Designing a nanobody against a Vibrio lytic transglycosylase

The site considered here, on phage membrane-bound lytic murein transglycosylase E from Vibrio, poses a problem of mixed chemistry. Small nonpolar side chains lie along its helices with an aspartate among them, while a nearby loop carries a phenylalanine between two opposite charges. A binder has to cover the oily surface while leaving those charges access to water or a polar partner.

Target sequence: MPPELVIAVITQESRFEAHAQSPKGAKGLMQLMDINSVGIDPFDVDSNVGRGTALLARLLNQYDDVRLALAAYNAGEGNVRKYGGIPPFKETQHYVSRVVAHYEQLK

Starting nanobody: EVQLVESGGGLVQPGGSLRLSCAASGRTSSVILMGWYRQAPGKGRELVAGINPYGNTAGYADSVKGRFTISRDNAKNTLYLQMNSLRPEDTAVYYCAFFALNPDNPSNPTYLYWGQGTLVTVSS

Modelled complex:
Amino acid sequence: MPPELVIAVITQESRFEAHAQSPKGAKGLMQLMDINSVGIDPFDVDSNVGRGTALLARLLNQYDDVRLALAAYNAGEGNVRKYGGIPPFKETQHYVSRVVAHYEQLK
Amino acid sequence: EVQLVESGGGLVQPGGSLRLSCAASGRTSSVILMGWYRQAPGKGRELVAGINPYGNTAGYADSVKGRFTISRDNAKNTLYLQMNSLRPEDTAVYYCAFFALNPDNPSNPTYLYWGQGTLVTVSS
């Protein structure tokens, strides 16, 4: 897992604010949804980043493509399967573009 | 391994300022987040500020926003916390913490490194 990718994701998700919460209920530095934070406090930095990094690593392994892994992280794996790739959601397309651009700048 | 040494704590009157420093040594290439925690007597540790390793994006606890500033001097490998408008509620031991990726453990993919802490007392 490249550290630069994780830094780019944290920046886009929360701008390094540990108590960030979205209107849809995503929480913490890596904006975990409830299904990804079972058994932890999602506002605890160590637990949030550990779980989010583990999720991102699994998605990278599953898709073997940074853009698809980021799309699955943002929109859910179900939407990536449904659309056969990056879903036609403006939010998800902007997310993938911004994280990739940031990641490439940090590399 | 990362080694962290905090300094700059002390006694200050309410409304005063202090600047904490955290000198880092060792291999920091896998660090993804740096932060300052504090622990008041009888309470748990809380993150007060976090910053990316490049020093350009920082987040703060609501209790310190507008009063505390986290920053990093990349040339000196040093993390700072500027604390202004201090209140008695800010009295705590302040800890520097670095979070790094652990490539050898996919189940727990991060390491957490702590300093030994520096005491800040805000009192009349």
């Amino acid at each position: 897992m490249p550290p630069e990718l994780v830094i780019a994701v944290i920046t886009q998700e929360s701008r390094f604010e540990a108590h960030a919460q979205s209107p849809k209920g995503a929480k913490g530095l890596m904006q975990l949804m409830d299904i990804n934070s079972v058994g932890i406090d999602p506002f605890d930095v160590d637990s949030n980043v550990g779980r989010g990094t583990a999720l991102l690593a699994r998605l990278l392994n599953q898709y073997d493509d940074v853009r698809l892994a980021l799309a699955a992280y943002n929109a859910g794996e179900g939407n990536v399967r449904k659309y056969g790739g990056i879903p036609p959601f403006k939010e998800t397309q902007h997310y993938v573009s911004r994280v990739v651009a940031h990641y490439e700048q940090l590399k | 391994e990362v080694q962290l040494v905090e300094s700059g704590g002390g006694l200050v009157q309410p409304g005063g300022s202090l600047r904490l420093s955290c000198a880092a040594s060792g291999r920091t290439s896998s660090v993804i987040l740096m932060g300052w925690y504090r622990q008041a007597p009888g309470k748990g540790r809380e993150l007060v500020a976090g910053i990316n390793p490049y020093g350009n994006t920082a987040g703060y606890a609501d209790s310190v926003k507008g009063r505390f500033t986290i920053s990093r001097d990349n040339a000196k490998n040093t993390l700072y916390l500027q604390m202004n408008s201090l209140r008695p509620e800010d009295t705590a031991v302040y800890y520097c913490a670095f979070f790094a990726l652990n490539p050898d453990n996919p189940s727990n993919p991060t390491y957490l490194y702590w300093g030994q802490g520096t005491l800040v007392t805000v009192s009349s």

All structures and binding effects here are computed, not measured, and may be mistaken. Numbering runs sequentially along each chain, without an antibody scheme. Each round changes the parent, meaning the best binder so far.

In round 1, I32L, L33W and T57I are predicted to make the binder far worse at holding the target. In the parent, Ile32 of CDR1 rests against target Pro3, Val6 and Ile7, Leu33 against target Phe16 and Leu29, and Thr57 of CDR2 against target Arg15 and Phe16. The variant cannot be placed reliably. Tryptophan may be too bulky, but the changes cannot be judged separately.

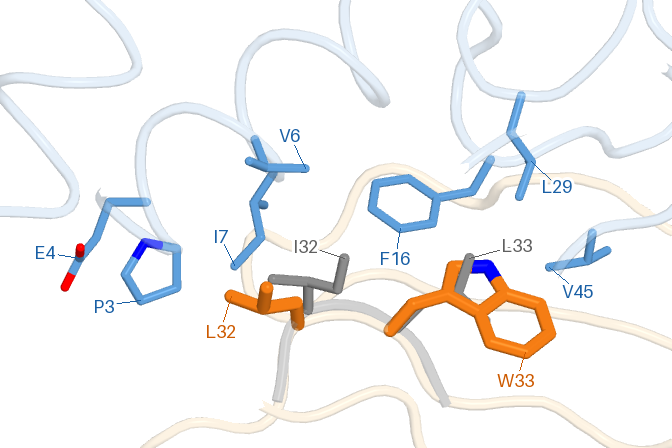
I32L and L33W overlaid on the parent's pose near target Pro3, Ile7 and Phe16, with old side chains gray, new ones orange and target residues blue. Each close-up shows one of several predicted models, with close polar atoms joined by dashes; a bond that most other predictions lack is treated as absent in the text.

In round 2, G59I and P109T leave the predicted hold much looser. Binder Gly59 in CDR2 makes a backbone-to-backbone hydrogen bond with target Phe16, whereas isoleucine only leans on Phe16 and Glu17. In CDR3, threonine gives up proline's contacts with target Gly50, Thr53 and Ala54. The salt bridge from binder Lys65 to target Glu17 also breaks.

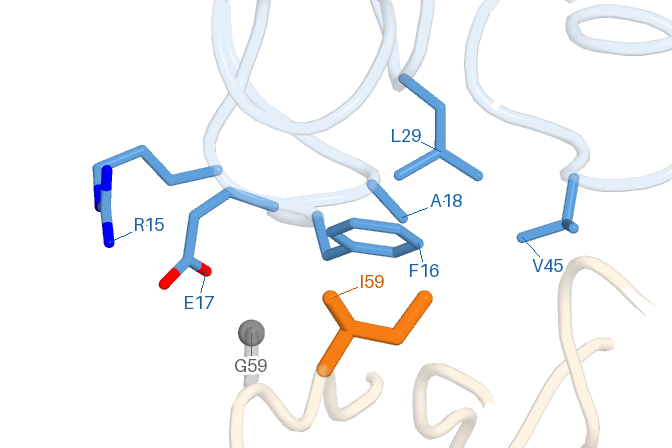
G59I beside target Arg15, Phe16 and Glu17.

The G59V variant of round 3 is modelled as a far weaker binder than the parent. Valine touches target Phe16, but the backbone hydrogen bond and the Lys65 salt bridge are lost, and binder Thr57 leaves target Arg15. This lone change suggests that a side chain here keeps the binder's backbone from approaching the target loop.

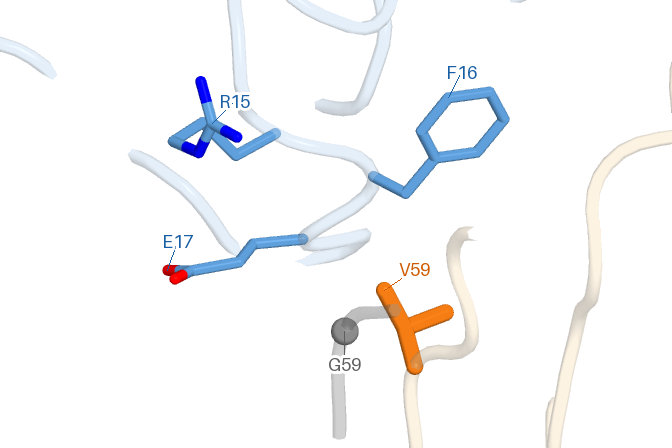
G59V beside target Arg15, Phe16 and Glu17.

With N56T, in round 4, recognition of the target is expected to improve. Neither asparagine nor threonine at this CDR2 position keeps in contact with the target, so the contacts do not explain the gain. N56T is carried forward.

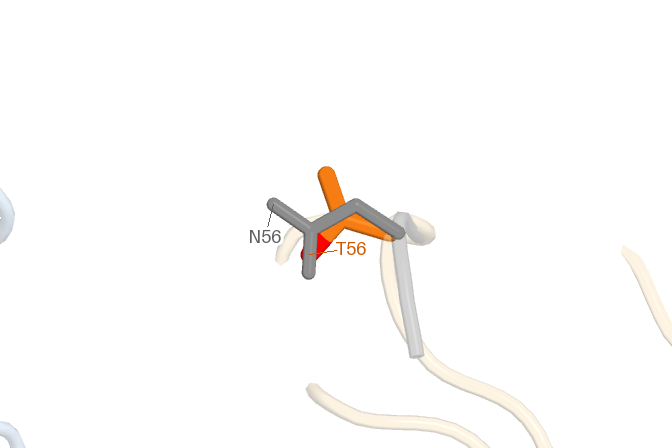
N56T, with no target residue near enough to draw.

In round 5, the model says A58S greatly weakens the interface. Binder Ala58 in CDR2 only grazes target Arg15 and Phe16, and serine does the same while also brushing Glu17. So small a difference in contacts does not account for the loss.

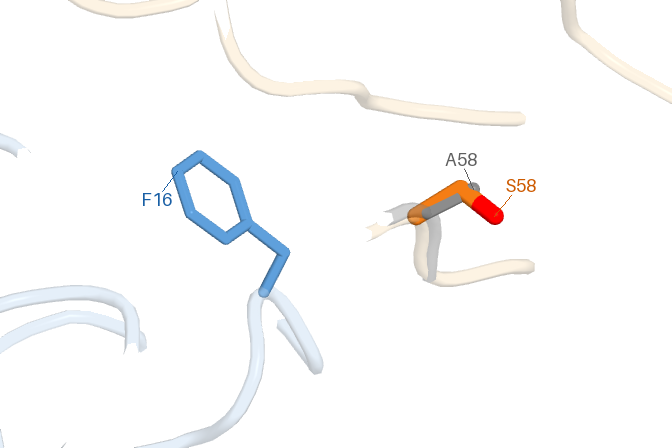
A58S beside target Phe16.

Round 6 makes S30G and I32A, and by the prediction the binder holds the target far less well. Binder Ser30 merely skims target Pro3, but Ile32 covers the nonpolar patch of target Pro3, Val6 and Ile7. No dependable binding mode emerges. Alanine may leave the patch underfilled, and glycine may loosen CDR1.

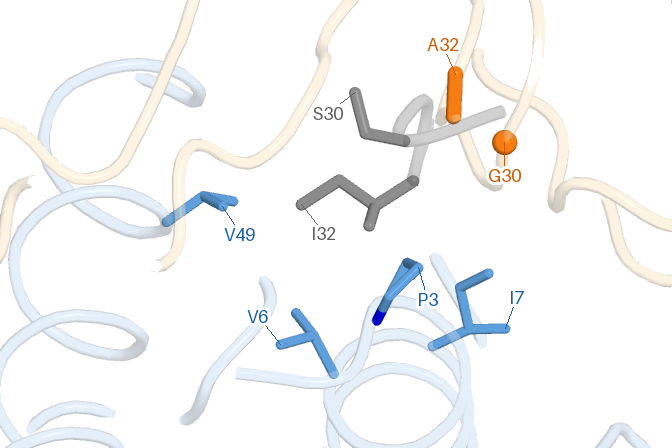
I32A and S30G overlaid on the parent's pose near target Pro3, Val6, Ile7 and Val49.

In round 7, G59R and L101Y greatly loosen the computed hold. In this parent, Gly59 lies lightly against target Phe16 and Glu17, and Leu101 of CDR3 meets target Met1, Pro3 and Val6. Both replacements add bulk and could crowd the interface, though the variant's placement is too uncertain to tell.

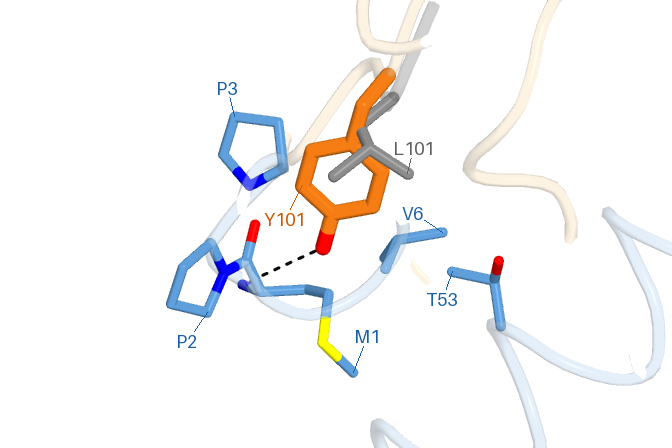
L101Y near target Met1, Pro3, Val6 and Thr53.

The round 8 variant, with T57V, Y111R and L112T, is predicted to be a much weaker binder. Val57 loses threonine's contacts with target Arg15 and Phe16, and binder position 111 has no lasting contact before or after. Thr112 in CDR3 hydrogen-bonds to target Asp46, which leucine only lay against. That looks favorable, but binder Leu47 leaves target Val45 and the Lys65 salt bridge disappears. No single change can be blamed.

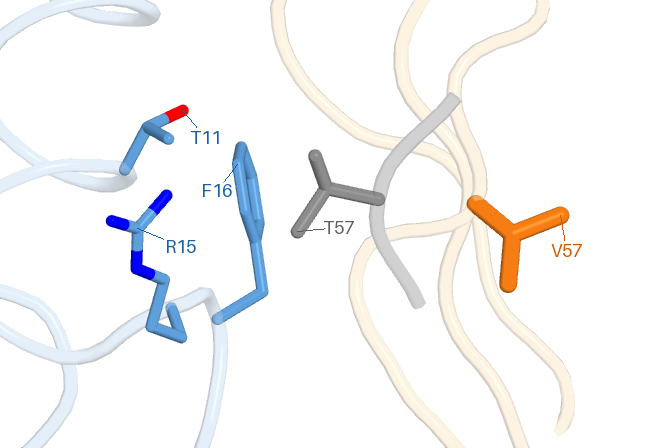
T57V near target Thr11, Arg15 and Phe16.

With Y54P, G59L and T110I, in round 9, recognition is expected to deteriorate sharply. Binder Tyr54 in CDR2 covers target Ile7 and Leu106, Gly59 brushes the target's Phe16 loop, and Thr110 skims target Asp46, Val49 and Gly50. The variant finds no trustworthy fit. Losing the aromatic ring and filling the space at position 59 are both plausible causes.

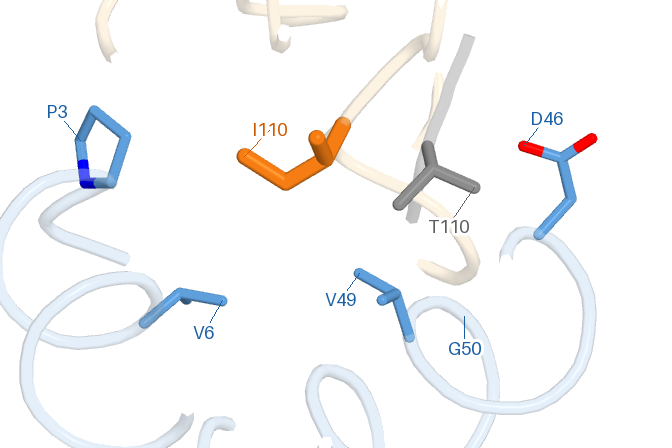
T110I near target Asp46, Val49 and Gly50.

For round 10, with L33M and L112T, the modelled interface binds better. Flexible Met33 keeps leucine's contacts with target Phe16 and Leu29 and also reaches Val45. Thr112 again hydrogen-bonds to target Asp46, giving the carboxylate a polar partner. Binder Tyr60 gains a backbone hydrogen bond to target Glu17, although the Leu47 contact and Lys65 salt bridge go. Both changes are carried forward, and the credit belongs to the pair.

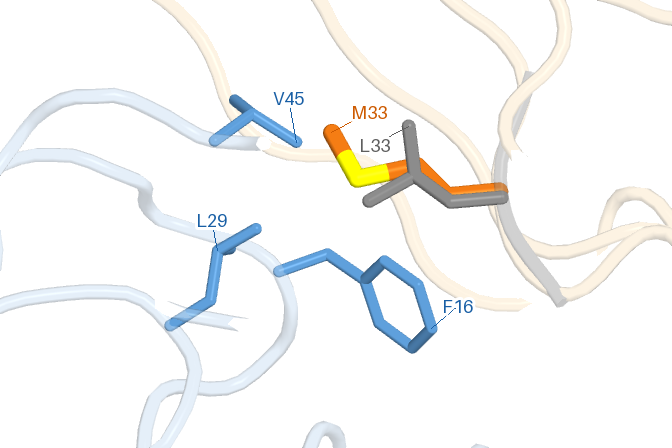
L33M beside target Phe16, Leu29 and Val45.

In round 11, S29D is predicted to make the binder about equally good at holding the target. Either residue at this CDR1 position just grazes target Pro3, so the new charge probably stays in water. The parent is kept.

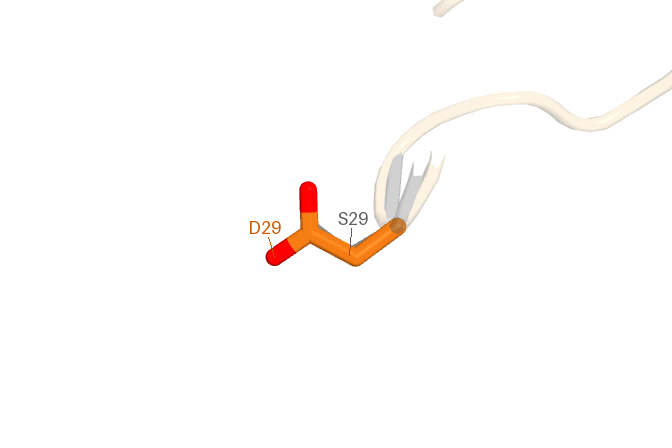
S29D, with no target residue near enough to draw.

In round 12, I32V and T57V leave the computed hold about as it was. Val32 still covers target Pro3, Val6 and Ile7 but misses Val49, which isoleucine reaches in this parent. Val57, shaped like threonine, stays against target Arg15 and Phe16, suggesting the hydroxyl is dispensable here. Binder Thr110 settles onto target Gly50. The parent is unchanged.

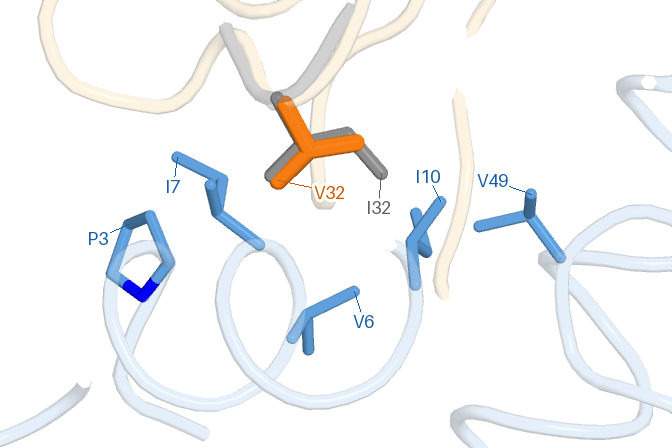
I32V near target Pro3, Val6, Ile7 and Val49.

The round 13 variant, with I32G, F99R and P109I, is computed to be a far weaker binder. It strips away the side chain covering the target's Pro3 patch, puts a charge where binder Phe99 meets target Val45 and Asp46, and replaces the rigid proline lying on target Gly50, Thr53 and Ala54. No reliable complex results, perhaps because several nonpolar contacts are disturbed at once.

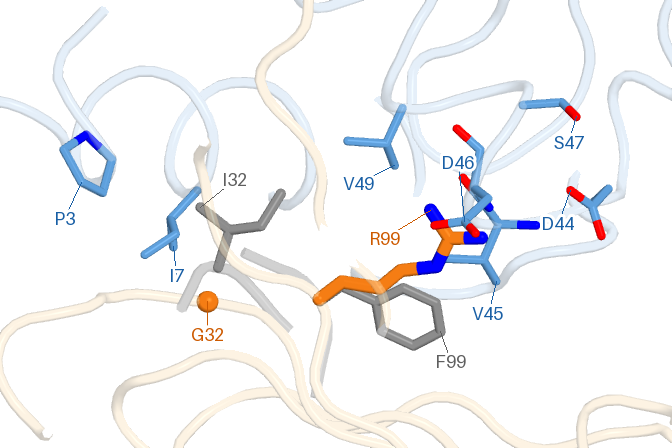
I32G and F99R overlaid on the parent's pose near target Pro3, Ile7, Val45 and Asp46.

With S30D, I32V and F99L, in round 14, recognition is predicted to improve. Asp30, like serine, only brushes target Pro3, and Val32 again lets go of target Val49. Leu99 in CDR3 meets target Asp46 and Val49, where phenylalanine met Val45 and Asp46, so it may fill space that valine vacates. The Lys65 salt bridge returns, while binder Met33 leaves target Val45. All three changes are carried forward, their separate contributions unknown.

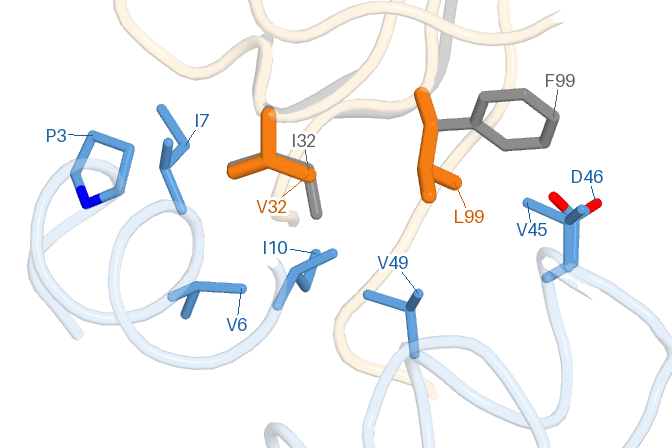
I32V and F99L near target Val6, Ile7, Asp46 and Val49.

In round 15, the model says G59K severely weakens the interface. Binder Gly59 lies just alongside target Arg15, Phe16 and Glu17. Lysine could in principle pair with that glutamate, yet the variant has no well-defined placement, which again suggests a lack of room.

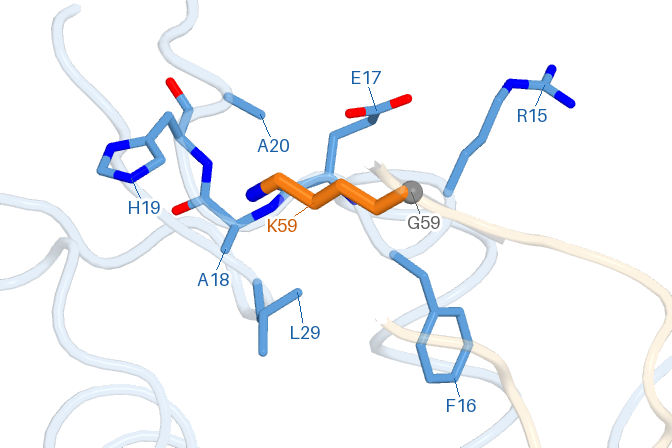
G59K overlaid on the parent's pose near target Arg15, Phe16 and Glu17.

For round 16, with G50P and L101N, the predicted interface binds far worse. Binder position 50 in CDR2 skims target Phe16 as either residue, though proline may strain the backbone. Asn101 trades leucine's nonpolar contacts with target Met1, Pro3 and Val6 for a hydrogen bond to the Met1 backbone. The Lys65 salt bridge is lost, and binder Leu99 leaves target Asp46.

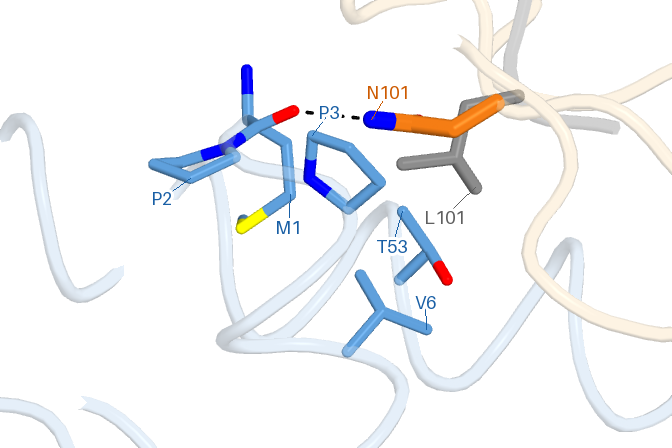
L101N near target Met1, Pro3 and Val6.

In round 17, L101A is predicted to make the binder worse at holding the target. Alanine falls short of target Met1, Pro3 and Val6 and only grazes Thr53. Other contacts rearrange: binder Pro103 reaches target Met1, for example, while the Tyr60 hydrogen bond disappears. The new contacts apparently cannot replace leucine's nonpolar bulk.

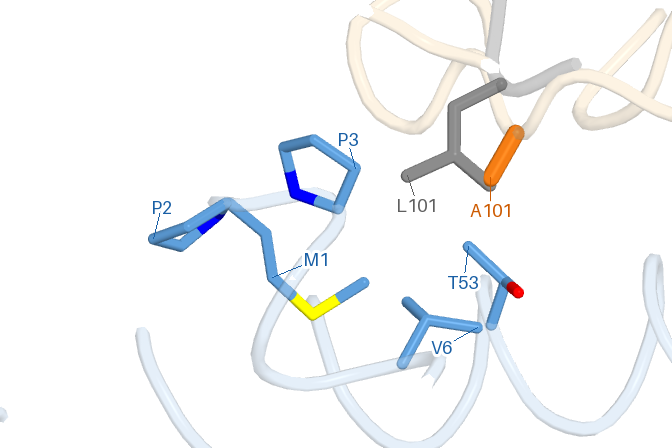
L101A near target Met1, Pro3, Val6 and Thr53.

In round 18, G50R and N52I leave the modelled hold much looser. Where glycine made little contact, binder Arg50 hydrogen-bonds to the backbone of target Phe16 and forms a salt bridge with Glu17. Ile52 rests on target Phe16 as asparagine did. However, the binder shifts, Tyr60 and Lys65 lose their bonds to target Glu17, and Thr57 leaves target Arg15. The new bonds seem to come at the expense of existing ones.

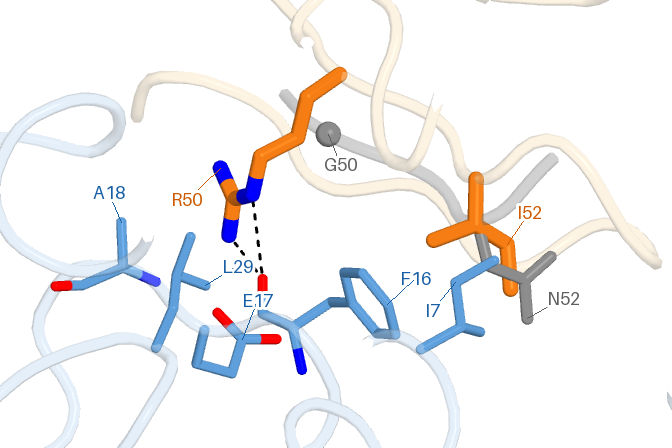
G50R and N52I near target Ile7, Phe16 and Glu17.

The best design is that of round 14, carrying S30D, I32V, L33M, N56T, F99L and L112T. It is predicted to bind far better than the starting nanobody, with a confidently modelled interface.

Final sequence: EVQLVESGGGLVQPGGSLRLSCAASGRTSDVVMMGWYRQAPGKGRELVAGINPYGTTAGYADSVKGRFTISRDNAKNTLYLQMNSLRPEDTAVYYCAFLALNPDNPSNPTYTYWGQGTLVTVSS

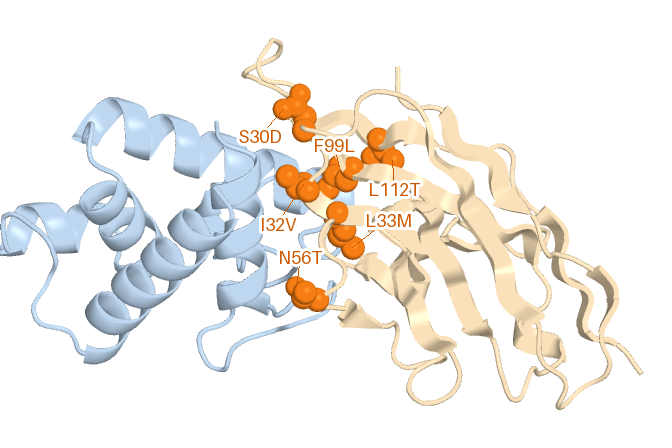
The whole final complex, with the target pale blue, the binder pale orange and side chains that differ from the start as orange spheres.

The predictions favor medium-sized nonpolar side chains over the target's helices: valine or isoleucine at binder position 32 for target Pro3, Val6 and Ile7, leucine at 101 for target Met1, Pro3 and Val6, and leucine at 99, alongside Val32, for target Val49. Binder Pro53, Tyr54 and Pro109 extend this cover, while Met33, Asn52 and Thr57 surround target Phe16. In the favored design, the target's acids have polar partners, with binder Thr112 at Asp46, and Lys65 and the Tyr60 backbone bond at Glu17. Threonine is also preferred at binder position 56, for reasons the contacts do not reveal.

Above all, the predictions favor keeping binder Gly59 beside the target's Phe16 loop, along with its neighbor Ala58. They disfavor shortening Leu101 and, on the less direct evidence of combined changes, cutting position 32 down to alanine or glycine, putting tryptophan at 33 or replacing binder Gly50.